Biochemist: The target is a TraR/DksA family transcriptional regulator from Alphaproteobacteria: MNETQIARFRARLLAELQDLESRDDAGQEGQKTVTLDQQSVGRLSRMDALQQQAMSKATAARREQMRHRIAAALARMDEDEFGYCTECGDEIPLKRLELDPTVPTCVSCASG

The starting antibody Fv is: VH: EVQLVQSGAEVKKPGESLKISCKGSGYTSTSSYIGWVRQMPGKGLEWMGIIFMGRGVTRYSPSFQGQVTISADKSISTAYLQWSSLKASDTAMYYCARPAPGNRDLGFWGQGTLVTVSS VL: DIVMTQSPDSLAVSLGERATINCKSSQSLLYSYTTLHSLAWYQQKPGQPPKLLIYWASTRASGVPDRFSGSGSGTDFTLTISSLQAEDVAVYYCQQGLSTPLTFGQGTKVEIK

Predicted starting complex, target first:
């Protein structure tokens, strides 16, 4: 994996981290805003928004786990170890990293 | 569970060479990242360095650069710490440790190898 | 090198009471572009290897009892044992993971009063 590819993954991880911080803030803010809009003709659309907020709050623990995984992936980049399986040391396939750059292991090691 | 199994205690004389080992036990439990930590008798913990076995990259604490060699044999999931010429001041407990999810926190530790260097 | 300083060097606490250990770093342990601090705590009982208790300053490692908690930010961190048990007699170390070389505090020995 070349430096350009690593820089693109780094930028993607940093953007995801920023998005996670914004979702925590917006989740609390959006709860108030949606409540204020309940009187409009779009009440069914507002109920969908309320369901989305509840699901987002229910996944707050998953966001914290993702934050830790992103930090670990960034740390591997700082050590020039990004893209290598932390269990067996083999290269992680690029397609696997494209789907989730936070994975620490190859497919074989992930099952165990 | 993942375990790191270290070679047995050593009693040596100054000037002798020594190579101690750290092997991941369990068929799925080999870490590609192995660090070494020294603990002198009655003292605290000192990070010596780490090897990233995937590419064979080794990083040393400046205090240990040129004093020891960290190496690995990836095919048998084993890391090594070695001295070309031991000194009495090398008497210590030596631990290997595997970083946990953050790569910088040592989540798994070997049982330790006591090295005694005396005339 | 980042210097880690623990206080006190030793601490005697009655069973069931709170034990508090402080750790100070020579520079901020905030990991770049995050809100996470690269600070870990270890417990070492006599004759045993160290055991990871806390990482990222406040996250308990798997299997660590709830009475252990970590807190702090920047350069100042604290390990708290909310209700000391007999099996908690050990030396405790903080460790920074922000930059190599990784460095440990000098240790705090916790004993039963």
């Amino acid at each position: 994996m070349n430096e350009t590819q690593i820089a693109r993954f780094r930028a993607r991880l940093l953007a995801e981290l920023q998005d996670l911080e914004s979702r925590d803030d917006a989740g609390q803010e959006g709860q108030k805003t949606v409540t204020l809009d309940q009187q409009s003709v779009g009440r069914l659309s507002r109920m969908d928004a309320l369901q989305q907020q509840a699901m987002s709050k229910a996944t707050a623990a998953r966001r914290e786990q993702m934050r830790h995984r992103i930090a670990a992936a960034l740390a591997r980049m700082d050590e020039d170890e990004f893209g290598y399986c932390t269990e067996c040391g083999d290269e992680i396939p690029l397609k696997r990293l494209e789907l989730d750059p936070t994975v620490p292991t190859c497919v074989s090691c992930a099952s165990g | 569970e993942v375990q790191l199994v270290q070679s047995g205690a050593e009693v040596k004389k100054p000037g002798e060479s020594l190579k101690i080992s750290c092997k991941g036990s369990g068929y799925t439990s080999t870490s590609s990242y192995i660090g070494w930590v020294r603990q002198m008798p009655g003292k605290g913990l000192e990070w010596m360095g780490i090897i990233f076995m995937g590419r064979g990259v080794t990083r040393y604490s400046p205090s240990f650069q040129g004093q020891v060699t960290i190496s690995a044999d990836k095919s048998i999931s084993t890391a090594y710490l070695q001295w070309s010429s031991l000194k009495a001041s090398d008497t210590a407990m030596y631990y290997c440790a595997r970083p946990a999810p953050g790569n910088r926190d040592l989540g798994f530790w070997g049982q330790g190898t006591l090295v005694t260097v005396s005339s | 090198d980042i210097v880690m300083t623990q206080s006190p060097d030793s601490l005697a606490v009655s069973l069931g009471e709170r034990a508090t250990i402080n750790c100070k770093s020579s520079q901020s342990l905030l990991y770049s572009y995050t809100t996470l601090h690269s600070l870990a705590w270890y417990q070492q009982k006599p004759g045993q290897p160290p055991k990871l208790l806390i990482y990222w300053a406040s996250t308990r490692a798997s299997g660590v009892p709830d009475r252990f908690s970590g807190s702090g930010s920047g350069t100042d961190f604290t390990l708290t044992i909310s209700s000391l048990q007999a099996e908690d007699v050990a030396v405790y170390y903080c460790q920074q993971g922000l930059s190599t070389p990784l460095t440990f505090g000098q240790g705090t020995k916790v004993e039963i009063k």

Structural biologist: Every structure and binding effect here is a computer prediction, not a measurement.

Biochemist: Numbering each chain sequentially, what does light-chain Ser32Lys + Thr100Tyr do?

Structural biologist: It is predicted to bind more tightly and becomes the parent for further swaps. Ser32 has no stable contact, whereas lysine forms a salt bridge with target Asp78. Thr100 only grazes target Glu79, while tyrosine lies against it and hydrogen-bonds to it. Both longer side chains suit this acidic patch, so either could be responsible.

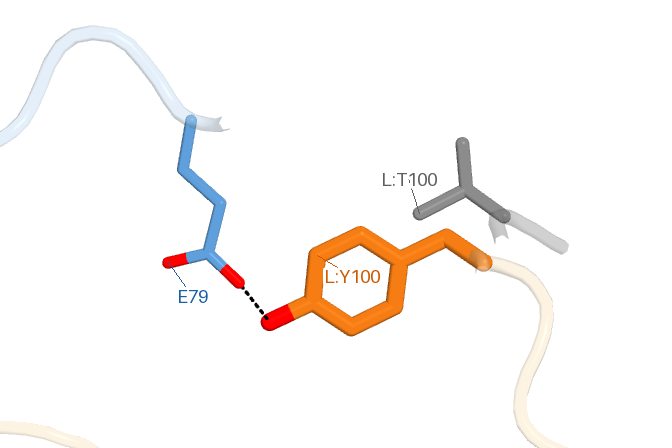
Light-chain Thr100Tyr beside target Glu79, with the old side chain gray, the new one orange and the target blue. Throughout, dashed lines are the polar contacts of just the one model drawn; the discussion ignores those that don't recur across predictions.

Biochemist: And heavy-chain Ser31Phe with light-chain Tyr33Glu + Thr35Arg?

Structural biologist: That scores about level with the parent, which stays. Arg35 forms salt bridges with target Glu21 and Asp25, and Phe31 makes a backbone hydrogen bond with target Glu87. However, Arg35 nears the target's positive Arg67, and Glu33 gives up tyrosine's packing against target Leu14. Gains and losses may cancel.

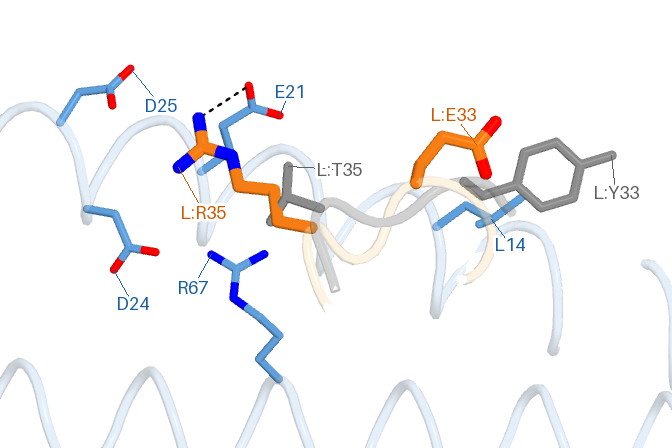
Light-chain Thr35Arg + Tyr33Glu with target Leu14, Glu21, Asp25 and Arg67.

Biochemist: What about heavy-chain Ser31Phe + Gly54Glu?

Structural biologist: It scores far below the parent, with no reliable binding geometry. In the parent, Ser31 skims target Thr86 and Glu87, and Gly54 skims target Cys88 and Gly89. Since Ser31Phe also appears in the previous, neutral candidate, suspicion falls on glutamate, which adds bulk and negative charge beside an acidic loop.

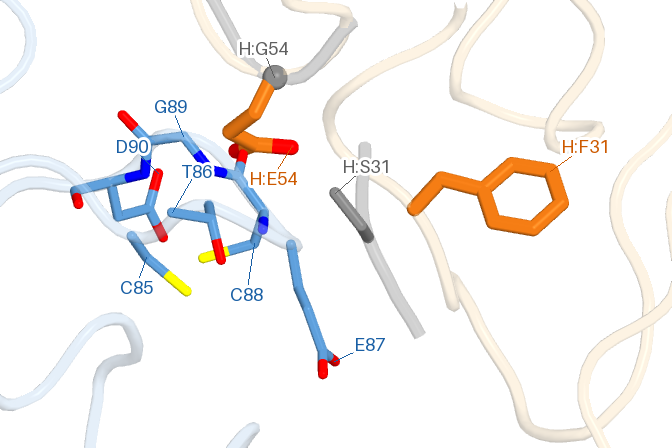
Heavy-chain Gly54Glu + Ser31Phe laid onto the parent's pose, beside target Cys85 through Asp90.

Biochemist: How does heavy-chain Arg55Phe + Asn103Asp fare?

Structural biologist: It is predicted to be strongly deleterious and cannot be placed with confidence. The parent's Arg55 pairs with target Glu81, hydrogen-bonds to the Asp80 backbone and leans on Tyr84. Phenylalanine could supply only the packing. Asn103 hardly reaches target Ala72, though adding negative charge there may also cost something.

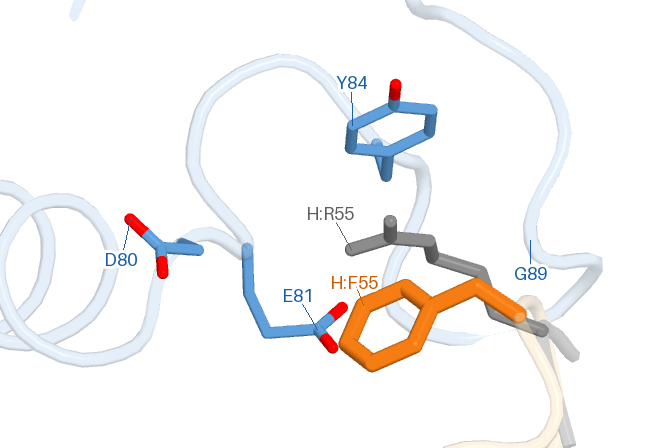
Heavy-chain Arg55Phe laid onto the parent's pose, near target Asp80, Glu81 and Tyr84.

Biochemist: What comes of heavy-chain Thr30Pro + Tyr33Arg with light-chain Thr59Ser?

Structural biologist: This candidate is superior by the score and becomes the parent. Ser59 hydrogen-bonds to target His68, where threonine simply packs. Pro30 still grazes target Glu87, and Arg33, like tyrosine, rests on target Thr86, though its charge may suit the acidic surroundings. Elsewhere, heavy-chain Ser32 gains contact with target Cys88, and light-chain Tyr55 with His68. No single swap can take the credit.

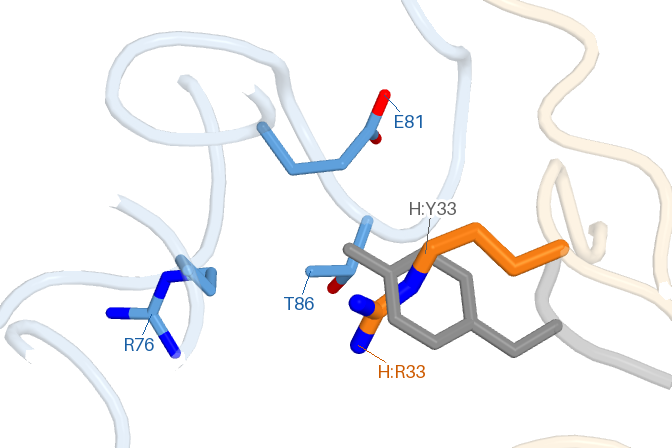
Heavy-chain Tyr33Arg with target Arg76, Glu81 and Thr86.

Biochemist: And heavy-chain Pro30Ala + Ser31Asp with light-chain Trp56Val?

Structural biologist: It is predicted to bind much more weakly, and its placement is uncertain. Trp56 covers target His68 and Ala71 with a broad ring that valine probably cannot replace. Pro30 and Ser31 make only glancing contacts, but aspartate could be repelled by nearby target Glu87.

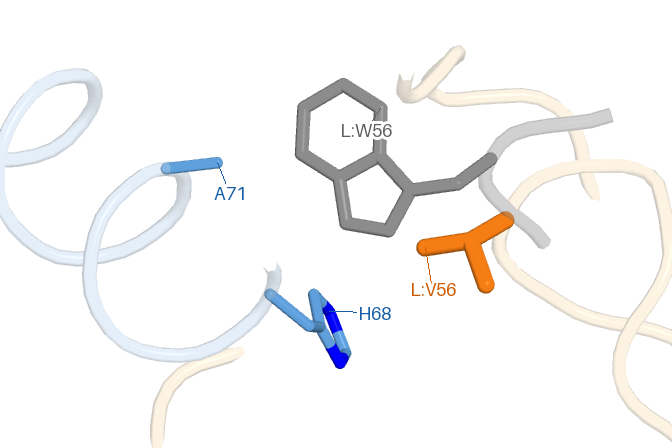
Light-chain Trp56Val with target His68 and Ala71.

Biochemist: What happens with heavy-chain Phe52Val + light-chain Thr34Met?

Structural biologist: The pair is far inferior by the score, with no trustworthy complex. In the parent, Phe52 lies against target Glu79 and Glu81, and Thr34 against target Leu17. Valine may leave a gap, or methionine may crowd the target helix.

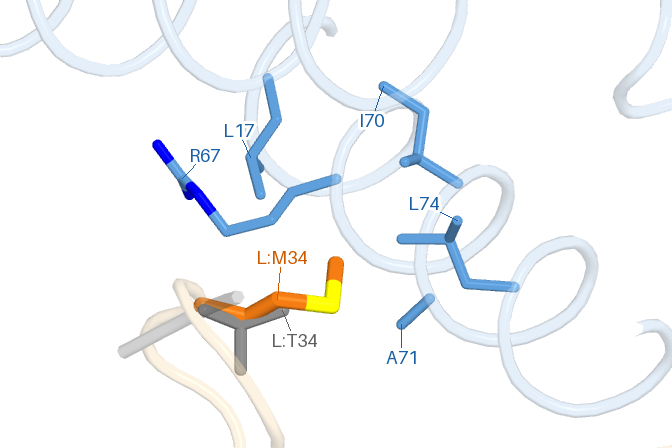
Light-chain Thr34Met among target Leu17, Ile70, Ala71 and Leu74.

Biochemist: How about heavy-chain Ser31Arg + Ser32Ile with light-chain Leu36Met?

Structural biologist: This scores far below the parent and finds no dependable orientation. Ser32 hydrogen-bonds along the target backbone from Cys85 to Glu87; isoleucine lacks the hydroxyl, and its branching may obstruct that close approach. Ser31 makes little contact, but Leu36 sits against target Arg67 and His68, so that swap could matter too.

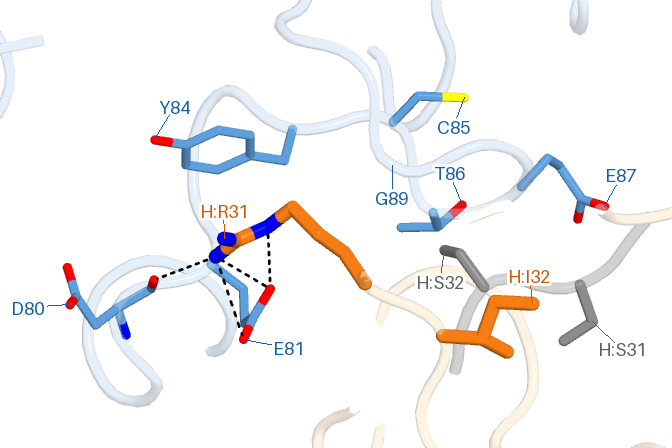
Heavy-chain Ser32Ile + Ser31Arg near target Glu81, Cys85, Thr86 and Glu87.

Biochemist: What of heavy-chain Phe52Tyr with light-chain Thr35Ala + Ser59Trp?

Structural biologist: Together they are predicted to be highly deleterious, leaving the new contacts unknown. Tryptophan may be too large where Ser59 hydrogen-bonds to target His68, and tyrosine's hydroxyl must fit beside target Glu79 and Glu81. Thr35 has only a faint contact with target Glu21 to lose.

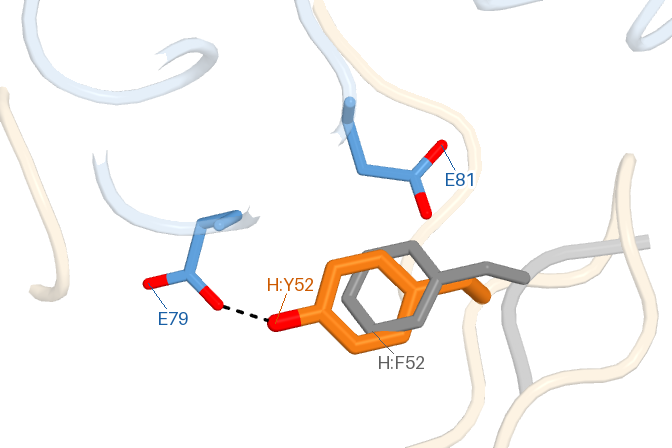
Heavy-chain Phe52Tyr with target Glu79 and Glu81.

Biochemist: And heavy-chain Ser31Thr + Arg33Ala with light-chain Ser59Ala?

Structural biologist: It is predicted to bind more weakly. Ala33 loses the packing against target Thr86, Ala59 loses the hydrogen bond to target His68, and Thr31 holds no steady contact. Heavy-chain Ser32 also sheds bonds to target Cys85 and Thr86, suggesting that its neighbours help position it.

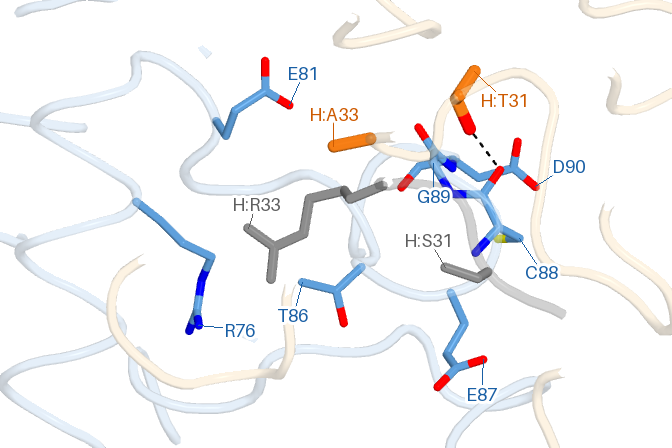
Heavy-chain Arg33Ala + Ser31Thr near target Glu81, Thr86 and Glu87.

Biochemist: Where does heavy-chain Ser31Asp + Phe52His with light-chain Tyr33Asn land?

Structural biologist: It scores far below the parent, without a credible docking arrangement. More polar residues replace Phe52, against target Glu79 and Glu81, and Tyr33, against target Leu14, which may weaken packing. Asp31 again brings negative charge toward target Glu87, but neither candidate containing it isolates that effect.

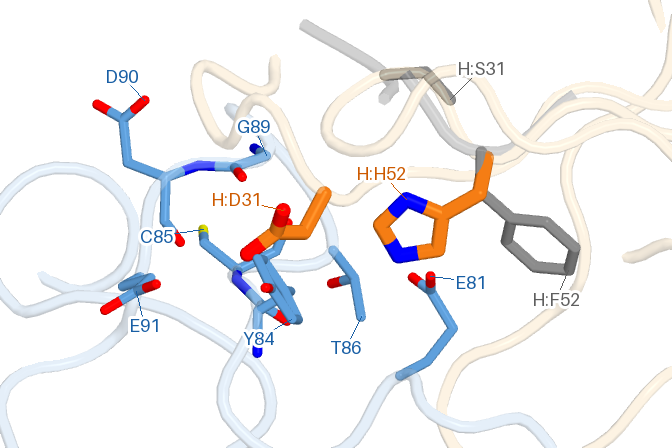
Heavy-chain Phe52His + Ser31Asp laid onto the parent's pose, near target Glu81, Thr86 and Asp90.

Biochemist: What about heavy-chain Ser32Asn + Met53Arg with light-chain Leu102Arg?

Structural biologist: It is predicted to bind more tightly and takes over as parent. Neither Met53 nor Leu102 has a stable contact, but Arg53 hydrogen-bonds to the target's Glu87 backbone, and Arg102 forms a salt bridge with target Glu79. Asn32 keeps the backbone pairing with target Thr86 and Glu87, while its side chain bonds to Glu81 instead of the loop's backbone.

Heavy-chain Arg33 also shifts from target Thr86 to a salt bridge with Glu79, which heavy-chain Phe52 no longer touches, and heavy-chain Gly102 gains a backbone hydrogen bond to Thr86. Better charge matching is a plausible explanation for the set.

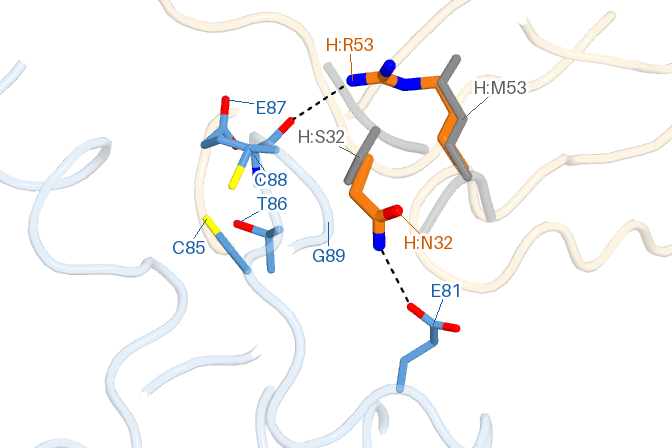
Heavy-chain Ser32Asn + Met53Arg with target Glu81, Thr86, Glu87 and Gly89.

Biochemist: How does heavy-chain Arg33Pro + Arg55Tyr compare?

Structural biologist: By the score, it is far inferior. Pro33 touches target Thr86 and Tyr55 touches target Tyr84, but the arginines' salt bridges to Glu79 and Glu81 disappear, as does the bond to the Asp80 backbone. Heavy-chain Asn32 loses hydrogen bonds too. A new bridge from heavy-chain Arg59 to target Glu81 apparently cannot compensate.

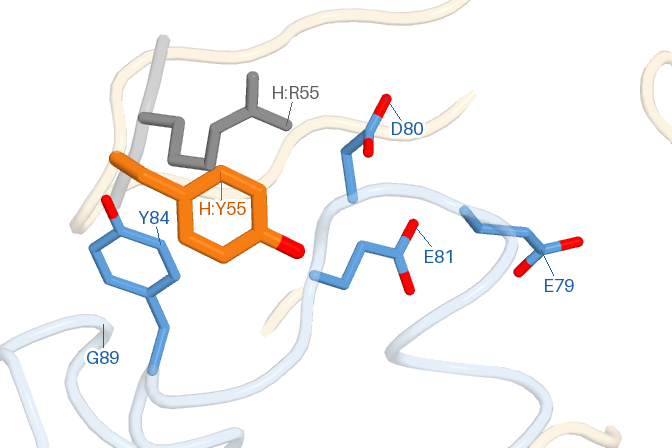
Heavy-chain Arg55Tyr with target Asp80, Glu81 and Tyr84.

Biochemist: And heavy-chain Arg55Met + light-chain Trp56Thr?

Structural biologist: This candidate is predicted to bind far more weakly. Methionine preserves packing against target Asp80, Glu81 and Tyr84, but not arginine's salt bridge or hydrogen bond. Thr56 retains target His68 but loses Ala71, and heavy-chain Asn32 again lets go of target Glu81. Lost charge and lost aromatic surface may both contribute.

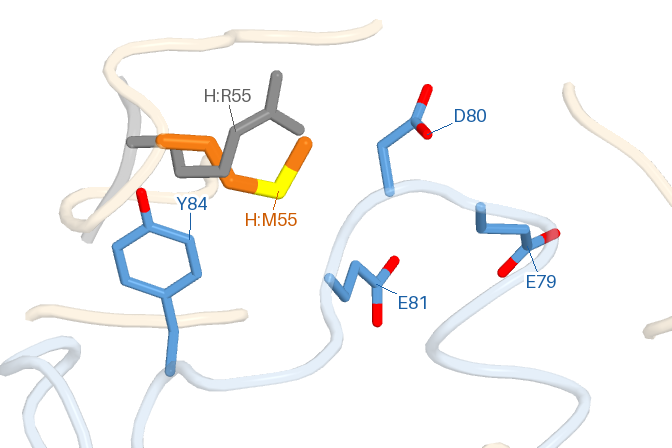
Heavy-chain Arg55Met with target Glu79, Asp80, Glu81 and Tyr84.

Biochemist: What does heavy-chain Gly102Asp + Asp105Ala do?

Structural biologist: It scores below the parent. Asp102 trades glycine's backbone bond to target Thr86 for a hydrogen bond to target Gln65 and packing against Arg69. Position 105 has no stable contact either way. Heavy-chain Pro101 and Arg104 lose packing against target Glu87 and Ala72, respectively, and heavy-chain Arg33 nears the target's positive Arg76, suggesting an unfavourable rearrangement.

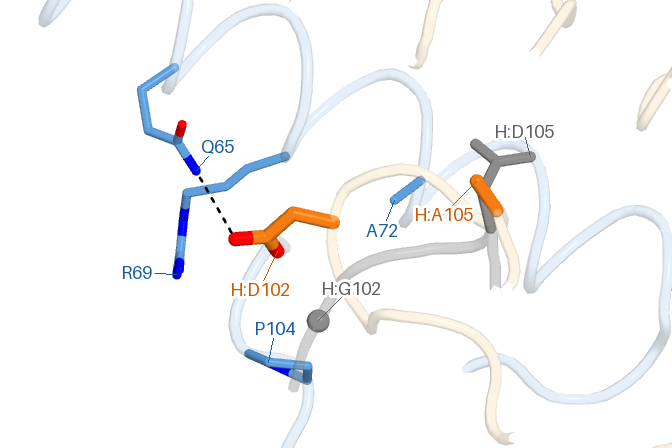
Heavy-chain Gly102Asp + Asp105Ala, with the parent laid onto the new pose, near target Gln65, Arg69 and Ala72.

Biochemist: Which design is best overall?

Structural biologist: It carries heavy-chain Thr30Pro + Ser32Asn + Tyr33Arg + Met53Arg and light-chain Ser32Lys + Thr59Ser + Thr100Tyr + Leu102Arg. It scores far above the start, with a confidently predicted interface: VH: EVQLVQSGAEVKKPGESLKISCKGSGYTSPSNRIGWVRQMPGKGLEWMGIIFRGRGVTRYSPSFQGQVTISADKSISTAYLQWSSLKASDTAMYYCARPAPGNRDLGFWGQGTLVTVSS VL: DIVMTQSPDSLAVSLGERATINCKSSQSLLYKYTTLHSLAWYQQKPGQPPKLLIYWASSRASGVPDRFSGSGSGTDFTLTISSLQAEDVAVYYCQQGLSYPRTFGQGTKVEIK

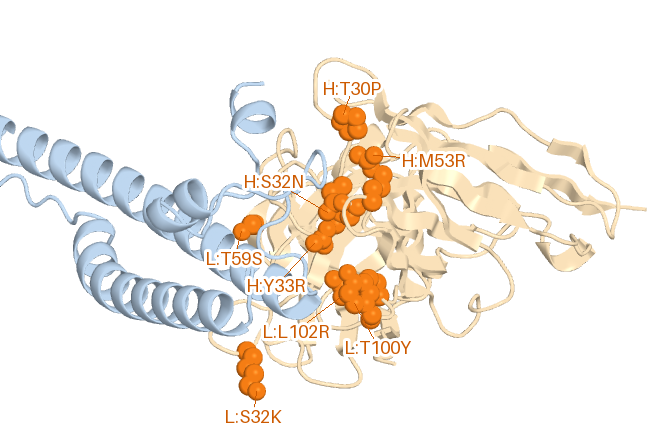
The final complex, with the target pale blue, the binder pale orange and side chains that differ from the start as orange spheres.

Biochemist: What does this target want from a binder?

Structural biologist: The predictions favour positive charges and hydrogen-bond donors facing the target's acidic stretch from Asp78 to Asp90. That means arginines at heavy-chain 33, 53, 55 and 98 and light-chain 102, lysine at heavy-chain 74, and tyrosines at light-chain 31 and 100. Beside target Thr86, they favour compact, polar asparagine at heavy-chain 32 and glycine at heavy-chain 102.

Packing matters as well: heavy-chain Phe52 against target Glu81, and light-chain Tyr33, Thr34, Leu36 and Trp56 against the target's helices, with a small hydrogen-bonding residue at light-chain 59 for target His68.

Because the swaps come in groups, individual roles remain inferences. Still, the predictions argue against adding acids near the acidic loop, removing the salt-bridging arginines, shrinking the aromatic contacts, or putting bulky hydrophobic side chains where small polar ones hydrogen-bond.